Side-chain edits to a minibinder against a Microbacterium DUF222 domain-containing protein

The site on this target, a DUF222 domain-containing protein from Microbacterium, posed a problem of mixed chemistry. Nonpolar residues such as Leu65, Val118 and Met122 lay near acidic Glu62 and Glu64 and basic Arg112, so a binder had to cover a greasy surface while accommodating both kinds of charge. All structures and binding effects here were computed, not measured, and may be mistaken.

Target sequence: MNADDRRLPGVPETTPLPQSGAAPLRRRAALDVSIDDELLRGELRGAELSDALRLTLSALVEHELATAEPLTEKEFLENEPIGGPFPSTRKARRLETLISQSLARREDGRVRPTVAGVAAIMQISALPDSEHPPRELLRALRQSEIDGIRL

Starting design, a helical minibinder of 80 residues: MRRPFRLPFSVARRAYRAAREDGDDGAARRLRRLYREYRRLYRRLDEGESRELLRELKSAQQSITILVIVVLEARRRRRR

The predicted pose of the binder on its target:
């Protein structure tokens, strides 16, 4: 029933790791502040990502969702469908930008998105800059959620 | 009519497929339910935005984002 969105009965802890996955949904657990910080960072950076960076980050997320393996850096740079038909130096630059913003990280010769990186691509990426919501409204909504965490 | 909080549907759909492939029916069902809820809320923007509606959209978006992360982490754990 549509009332399954009442949160209490419709929020099962079905994940293998309910301790980490459930806390941000409740927005009350002070001990899970680091996940909330990552989500906030991702949303803020996601609103400012260029289309090229967003597509790059999306490709990393979708690849790992599809294959359960993060890309090697070599595969990313050389695989045209994943990194696009761009020179390897441009792809490398985009990857370094994502890493410098903590939206991706290197791990054992592979590149994977961070929590902030996933949050960033879940933002509105198809809107032109002139059609994005006012930054004051987004800031107010984020501040309201941060204040809620403090409670 | 450009709207805040638009969800990248290809990522959510792929996470749904991943949860199904991994046999996590609970995560798959919850992703589908939240996705439908987000779509209903998003359509209400045609009638005008409000602080409450934007907050509900944000909450649904964050819930979907967390489920995508949970599915991704579960897949990472299952590989050999």
């Amino acid at each position: 029933m549509n009332a399954d969105d009442r949160r209490l009965p419709g929020v099962p802890e079905t994940t293998p790791l309910p301790q980490s996955g459930a806390a941000p949904l409740r927005r009350r657990a002070a001990l899970d502040v680091s996940i909330d910080d990552e989500l906030l960072r991702g949303e803020l950076r996601g609103a400012e990502l260029s289309d090229a960076l967003r597509l790059t980050l999306s490709a990393l997320v979708e690849h790992e969702l599809a294959t359960a393996e993060p890309l090697t850096e070599k595969e990313f740079l050389e695989n045209e469908p994943i990194g696009g038909p761009f020179p390897s130096t441009r792809k490398a630059r985009r990857l370094e930008t994502l890493i410098s913003q903590s939206l991706a990280r290197r791990e054992d010769g592979r590149v994977r998105p961070t929590v902030a990186g996933v949050a960033a691509i879940m933002q509105i990426s198809a809107l032109p800059d002139s059609e994005h919501p006012p930054r004051e409204l987004l800031r107010a909504l984020r501040q309201s959620e941060i204040d809620g965490i403090r409670l | 009519m450009r709207r805040p909080f638009r969800l990248p549907f290809s990522v959510a759909r792929r996470a749904y497929r991943a949860a199904r492939e991994d046999g996590d029916d609970g995560a798959a069902r919850r992703l589908r339910r939240l996705y439908r809820e987000y779509r209903r809320l998003y359509r209400r923007l045609d009638e005008g935005e409000s602080r409450e509606l934007l907050r509900e959209l944000k909450s649904a978006q964050q819930s979907i984002t967390i489920l995508v992360i949970v599915v991704l982490e579960a897949r990472r754990r299952r590989r050999r």

Each variant was compared with the template, the best design up to that point. Edited residues belong to the binder, and the residues they touch belong to the target.

The first variant carried histidine in place of Val11, asparagine in place of Glu37 and valine in place of Ile66. Val11 had packed against target Glu62, Ile121 and Met122, Ile66 against Leu39, and Glu37 against nothing consistently. It was predicted to bind far worse, with no reliable pose. A polar ring may have suited the largely nonpolar surroundings of Val11 poorly.

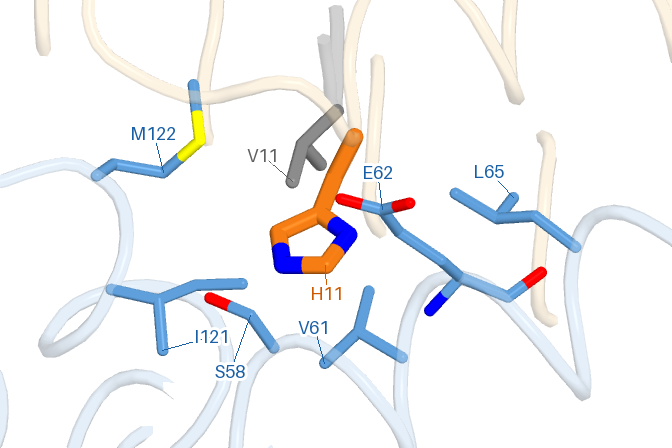
Histidine in place of Val11, laid onto the template's pose near target Glu62, Ile121 and Met122, with the old side chain gray, the new one orange and target residues blue. The close-ups each come from a single predicted structure, whose polar contacts are dashed; the discussion ignores those that don't recur across predictions.

Next came methionine in place of both Arg51 and Arg75, phenylalanine in place of Leu72 and lysine in place of Arg76. Arg51 had lacked stable contacts, Leu72 and Arg75 had touched target Leu65, and Arg76 had bonded to Glu64 and the Pro113 backbone. The modelled interface deteriorated. Phe72 and Met51 gained packing, but the bonds made by both interface arginines disappeared, perhaps outweighing that gain.

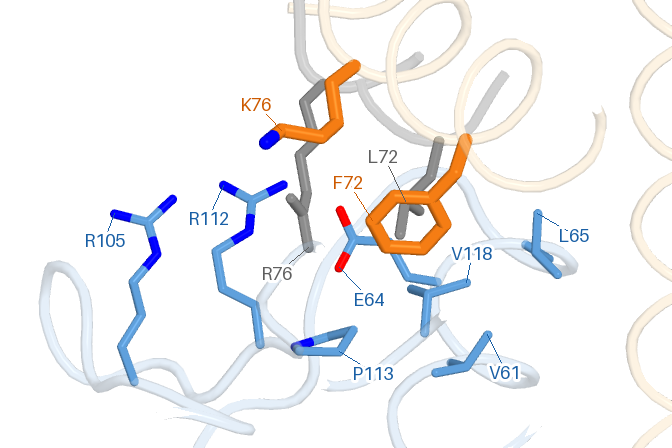
Phenylalanine in place of Leu72 and lysine in place of Arg76, with target Val61, Glu64, Leu65, Arg112 and Pro113.

Another variant had glutamate in place of Thr65, lysine in place of Arg75 and leucine in place of Arg79. Thr65 had rested on target Val118, Ala119 and Met122, and both arginines on Ala68. The set was predicted to be strongly deleterious. The binder adopted a different pose in which none of the new residues held a contact, possibly because the nonpolar patch disfavored a charge.

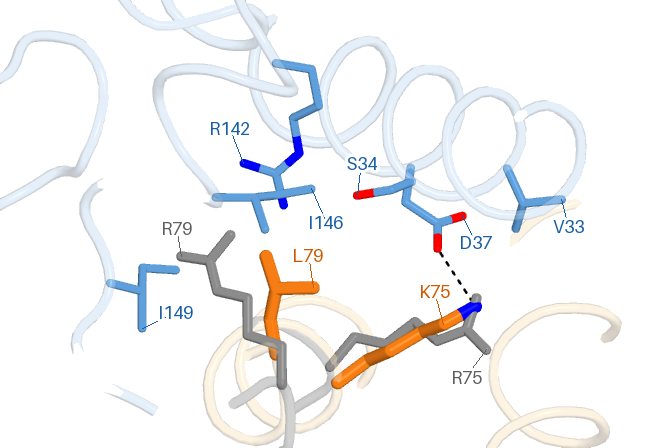
Leucine in place of Arg79 and lysine in place of Arg75, with the old binder laid onto the new pose and target Asp37, Arg142 and Ile146 shown.

Tyrosine in place of Leu7 and arginine in place of Ser10 were combined with threonine in place of Gln62 and glutamine in place of Ser63. Leu7 had touched target Met122, Ser10 had hydrogen-bonded to Glu62, and the other two had contributed little contact. The modelled interface improved, and this became the template. In a shifted pose, Tyr7 lay against target Arg54, Leu55 and Ser58, while Arg10 formed a salt bridge with Glu62. Broader packing and charge pairing could both have helped.

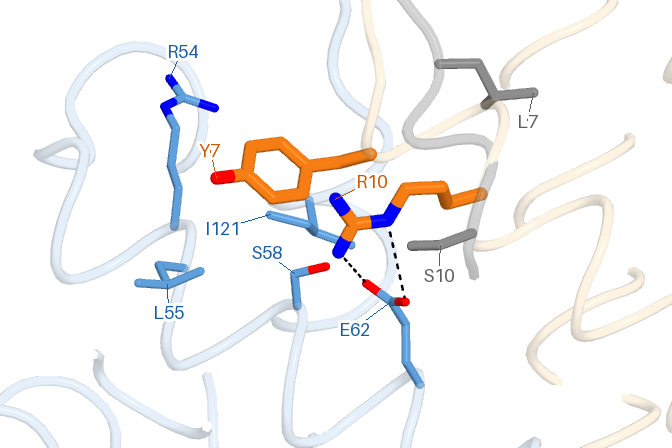
Tyrosine in place of Leu7 and arginine in place of Ser10, with the old binder laid onto the new pose near target Arg54, Leu55, Ser58 and Glu62.

The following variant put leucine in place of Phe5, glutamine in place of Tyr7 and tyrosine in place of Arg75. These had touched, respectively, target Ile124, the Leu55 patch, and Leu65 and Ala68. Predicted binding was much worse, and no dependable pose emerged. Removing aromatic rings from the first helix may have cost too much packing.

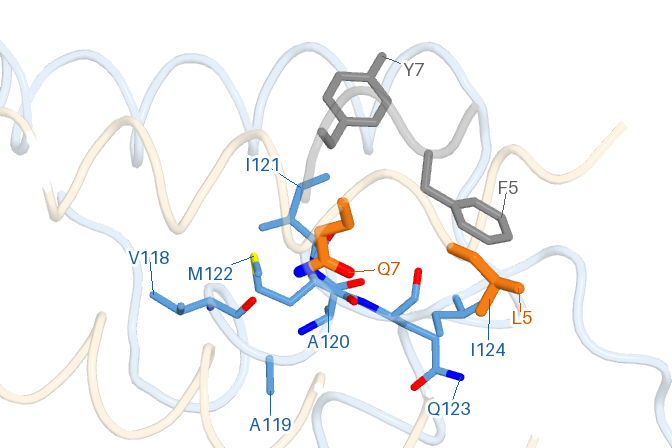
Glutamine in place of Tyr7 and leucine in place of Phe5, laid onto the template's pose near target Ile121, Met122 and Ile124.

Methionine in place of Pro8, isoleucine in place of Leu57, tyrosine in place of Gln61 and tryptophan in place of Arg76 were tried together. Pro8 and Gln61 had touched target Met122, Arg76 had paired with Glu107, and Leu57 had been free of steady contacts. The modelled interface deteriorated sharply. The binder settled elsewhere with none of the new side chains engaged, leaving the cause unclear.

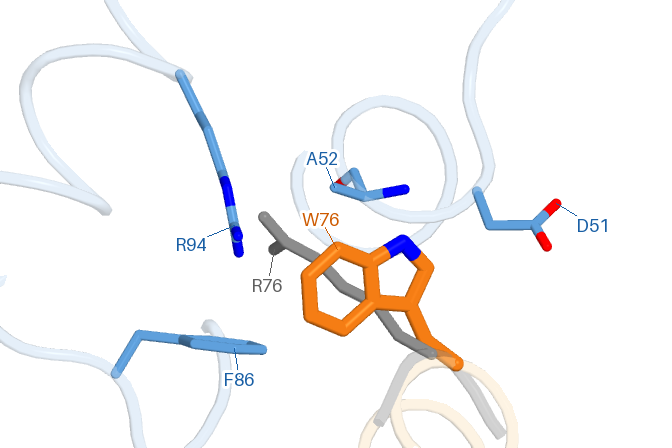
Tryptophan in place of Arg76, with the old binder laid onto the new pose and target Asp51, Phe86 and Arg94 shown.

Tryptophan in place of Tyr7 came with valine in place of Ala18 and asparagine in place of Arg75. Tyr7 had covered the target's Leu55 patch, and the others had touched Leu65. This variant was predicted to bind far worse. Trp7 kept the same partners and Asn75 bonded to the target backbone, but Val18 only grazed Leu65, and binder Arg10 and Val11 lost some packing. Added bulk may have displaced the first helix.

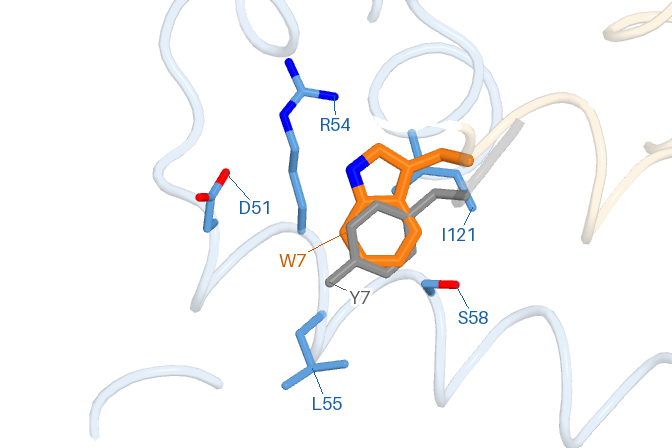
Tryptophan in place of Tyr7, with target Arg54, Leu55 and Ser58.

A further variant had isoleucine in place of Val11, phenylalanine in place of Arg75 and alanine in place of Arg77. Val11 had touched target Val61 and Met122, Arg75 had met Ala68 and the Leu65 backbone, and Arg77 had no regular partner. The edits were predicted to be beneficial and were carried forward. Ile11 additionally reached target Glu62 and Ile121, Phe75 covered Leu65 and Ala68, and binder Arg76 regained its bridge to Glu64. Fuller nonpolar packing was a plausible reason.

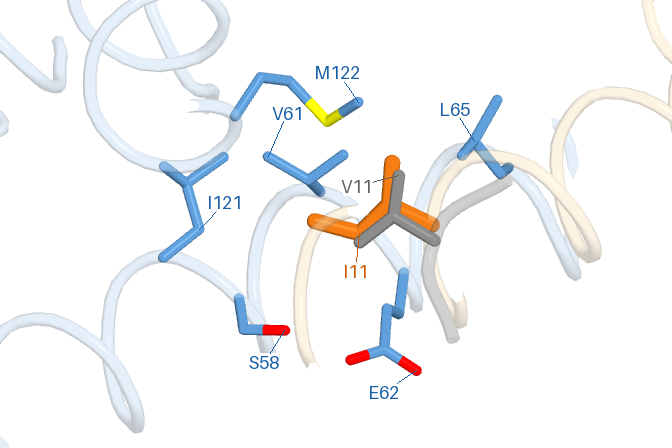
Isoleucine in place of Val11, with target Val61, Glu62, Ile121 and Met122.

Isoleucine in place of Pro4, histidine in place of Leu54 and threonine in place of Ser59 followed. Only Leu54 had held a steady contact, with target Glu131. The combination was predicted to be neutral, and the template stayed. His54 met target Leu127 and Pro128, and Thr59 met Leu141, but these peripheral contacts apparently added little.

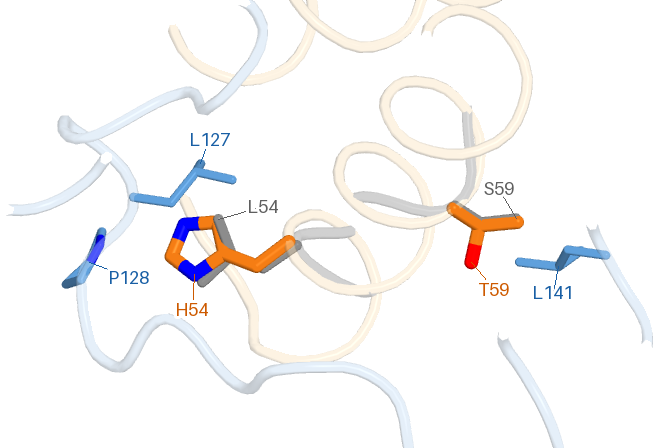
Histidine in place of Leu54 and threonine in place of Ser59, with the old binder laid onto the new pose near target Leu127, Pro128 and Leu141.

Glycine in place of Tyr7, threonine in place of Ile11 and tryptophan in place of Phe75 altered residues that had packed around target Leu55, Ile121 and Leu65, respectively. The prediction was much worse, without a trustworthy pose. Losing the ring and making position 11 polar probably weakened the first helix's hold.

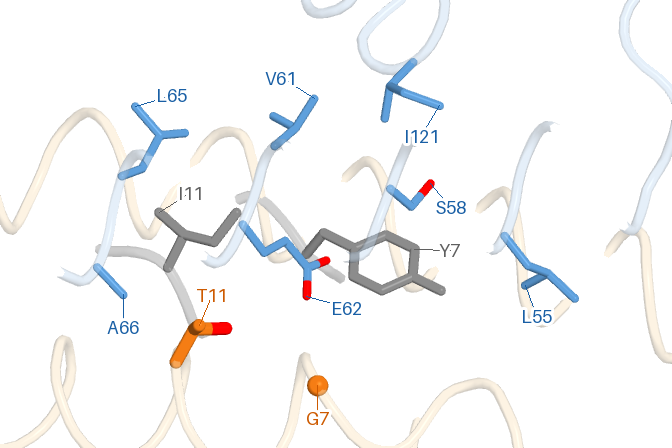
Threonine in place of Ile11 and glycine in place of Tyr7, with target Leu55, Val61 and Ile121.

Next were glutamate in place of Pro4, glycine in place of Thr65 and glutamine in place of Val70. Thr65 had packed on target Val118, Ala119 and Met122, while the others had no lasting contacts. The variant was predicted to bind better and became the template. Gln70 hydrogen-bonded to the target's Pro134 backbone and packed on Leu138, Glu4 made a backbone hydrogen bond with Gln123, and Gly65 hardly touched the target. Binder Arg3 also paired with target Asp51, and binder Lys58 bonded to the Gln123 backbone. Removing the threonine side chain may have let the helix settle into these contacts.

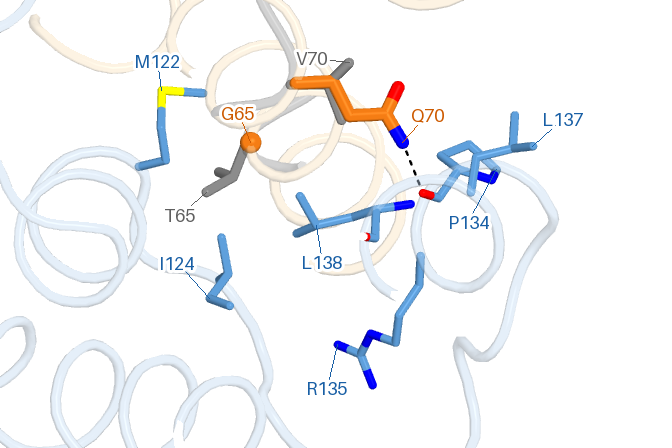
Glutamine in place of Val70 and glycine in place of Thr65, with the old binder laid onto the new pose near target Met122, Ile124, Pro134 and Leu138.

Asparagine in place of Ile11 accompanied phenylalanine in place of Arg76 and histidine in place of Arg80. Ile11 had sat among target Val61, Ile121 and Met122, and the arginines had paired with Glu64 and Glu145. The edits were predicted to be severely deleterious, and the pose was uncertain. An amide among nonpolar residues and the removal of salt-bridging arginines were both plausible causes.

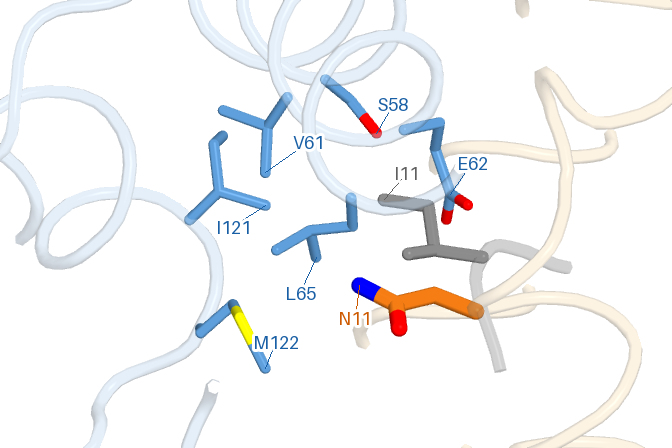
Asparagine in place of Ile11, with target Val61, Ile121 and Met122.

Another variant combined glutamine in place of Glu4, arginine in place of Ala27, leucine in place of Ile66 and glutamate in place of Gln70. Glu4 had bonded to target Gln123, Ile66 and Gln70 had touched Pro134, and Ala27 had no steady partner. Predicted binding was essentially unchanged, so the template was retained. Leu66 reached target Leu39, Gln4 brushed Gln123 and Glu70 disengaged, suggesting that the earlier hydrogen bonds were dispensable or their loss was offset.

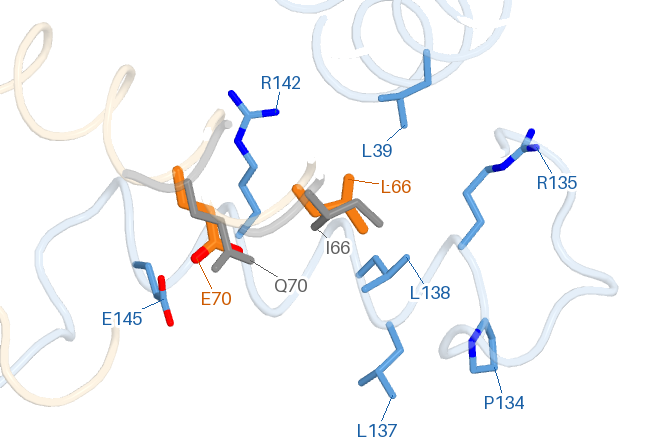
Leucine in place of Ile66 and glutamate in place of Gln70, with target Leu39, Pro134, Arg135 and Leu138.

Histidine in place of Tyr7, valine in place of Ala15, isoleucine in place of Ala18 and leucine in place of Ile69 came next. Tyr7 had covered the target's Leu55 patch, both alanines had touched Leu65, and Ile69 had met Val115, Val118 and Leu138. The modelled interface deteriorated. Each new residue kept the old partners, so the contacts explained little, although the pose shifted and binder Arg14 stopped packing on target Glu62.

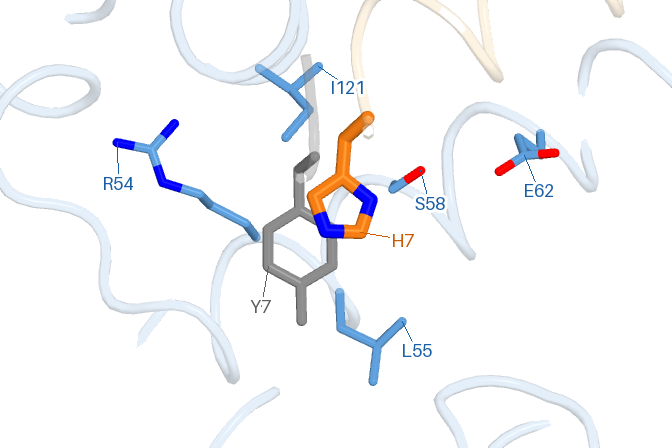
Histidine in place of Tyr7, with target Arg54, Leu55, Ser58 and Ile121.

Tyrosine in place of Arg3, leucine in place of Lys58 and phenylalanine in place of Arg76 changed residues that had bonded to target Asp51, Gln123 and Glu64, respectively. This variant was predicted to bind worse. Tyr3 skimmed target Gln123, Leu58 lost contact and Phe76 merely packed on Arg112. The missing polar bonds apparently mattered more than relief of the repulsion between binder Arg76 and target Arg112.

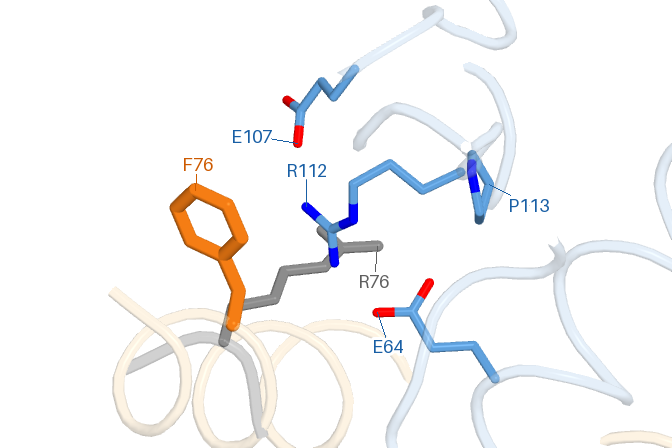
Phenylalanine in place of Arg76, with target Glu64, Arg112 and Pro113.

Tryptophan in place of Arg10 was joined by tyrosine in place of Ala18 and glycine in place of Lys58. The old residues had engaged target Glu62, Leu65, and Gln123 and Ser125, respectively. The modelled interface deteriorated greatly, giving no credible pose. The lost salt bridge or crowding at target Leu65 may have contributed.

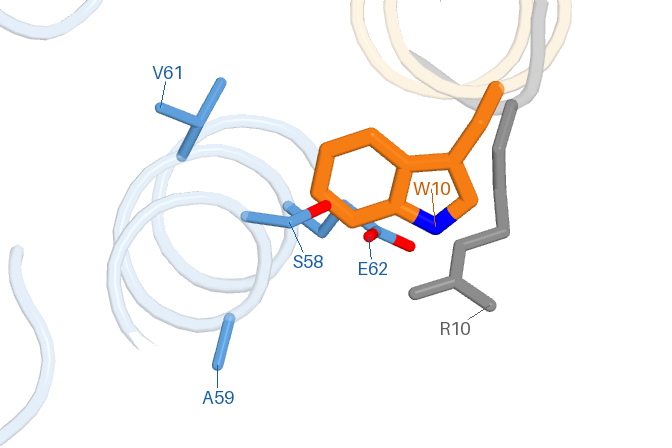
Tryptophan in place of Arg10, laid onto the template's pose near target Ser58, Val61 and Glu62.

Alanine in place of Tyr7, phenylalanine in place of Pro8, and tyrosine in place of both Ile11 and Leu72 were then tested. Tyr7 had touched target Leu55, Pro8 and Ile11 had touched Met122, and Leu72 had lain on Glu64 and Leu65. Binding was predicted to be far worse, with no well-defined pose. The edits probably emptied one packing site while overfilling others.

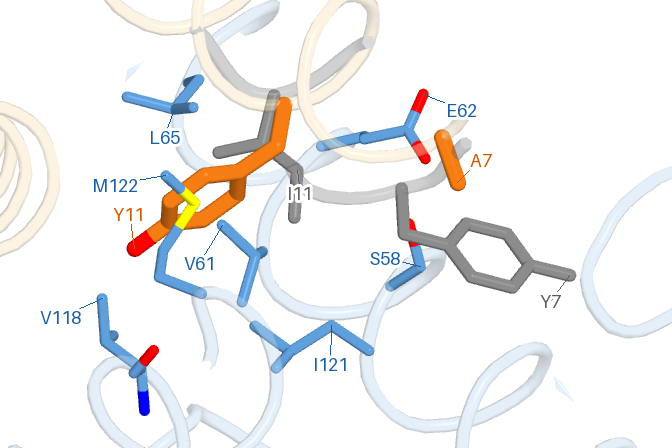
Tyrosine in place of Ile11 and alanine in place of Tyr7, laid onto the template's pose near target Val61, Ile121 and Met122.

Arginine in place of Ala15 came with glutamate in place of both Lys58 and Arg80. Ala15 had touched target Leu65, Lys58 had engaged Gln123 and Ser125, and Arg80 had paired with Glu145. The set was predicted to be highly deleterious. Arg15 still reached target Leu65, but neither glutamate held a contact, and binder Gln61 and Thr62 lost bonds to the target backbone. The reversed charges likely suited a backbone carbonyl and an acidic partner poorly.

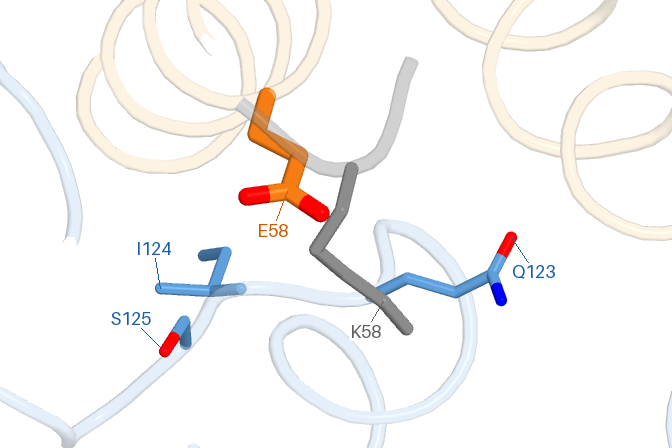
Glutamate in place of Lys58, with target Gln123, Ile124 and Ser125.

Aspartate in place of Glu4, glutamate in place of Ile11 and serine in place of Phe75 changed residues that had met target Gln123, the Ile121 pocket and Leu65, respectively. The variant was predicted to bind much worse and could not be placed with confidence. Burying a charge near target Glu62 and uncovering Leu65 were both likely costs.

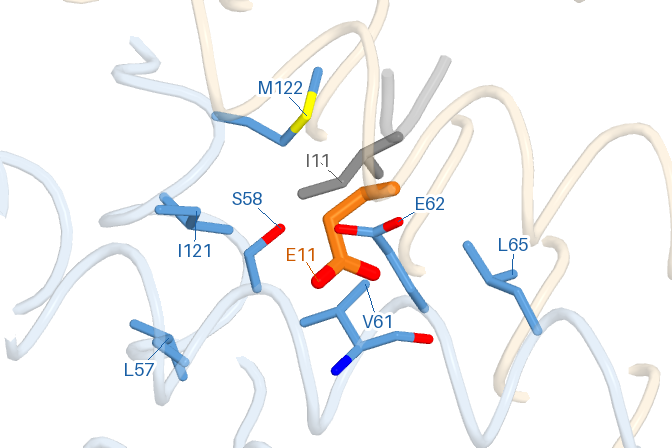
Glutamate in place of Ile11, laid onto the template's pose near target Val61, Glu62, Ile121 and Met122.

The best design overall was therefore the template that introduced Glu4, Gly65 and Gln70, having inherited Tyr7, Arg10, Ile11, Thr62, Gln63, Phe75 and Ala77. It was predicted to bind far better than the starting design, with a confidently modelled interface.

Final sequence: MRREFRYPFRIARRAYRAAREDGDDGAARRLRRLYREYRRLYRRLDEGESRELLRELKSAQTQIGILVIQVLEAFRARRR

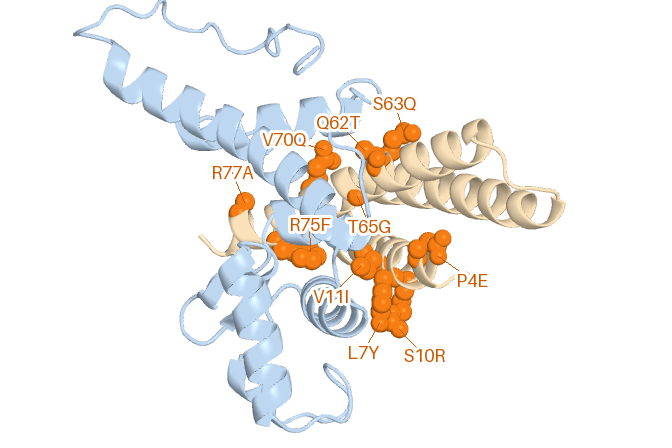
The whole final complex, with the target pale blue, the binder pale orange and side chains that differ from the start as orange spheres.

Because edits always came in groups, no single one was shown to be decisive. Taken together, the predictions favored a nonpolar center, with binder Ile11 against target Val61, Ile121 and Met122, Tyr7 across the Leu55 patch, and Leu72, Phe75 and the small Ala15 and Ala18 around Leu65. Binder Val68 and Ile69 covered target Val118, and glycine sat at binder position 65. At the rim they favored arginines at binder positions 3, 10, 76 and 80, facing target Asp51, Glu62, Glu64 and Glu145, with binder Lys58 reaching the Gln123 backbone. They disfavored variants with polar, charged or aromatic residues at position 11, departures from tyrosine at position 7, larger side chains at 15 and 18, and the loss of those rim charges.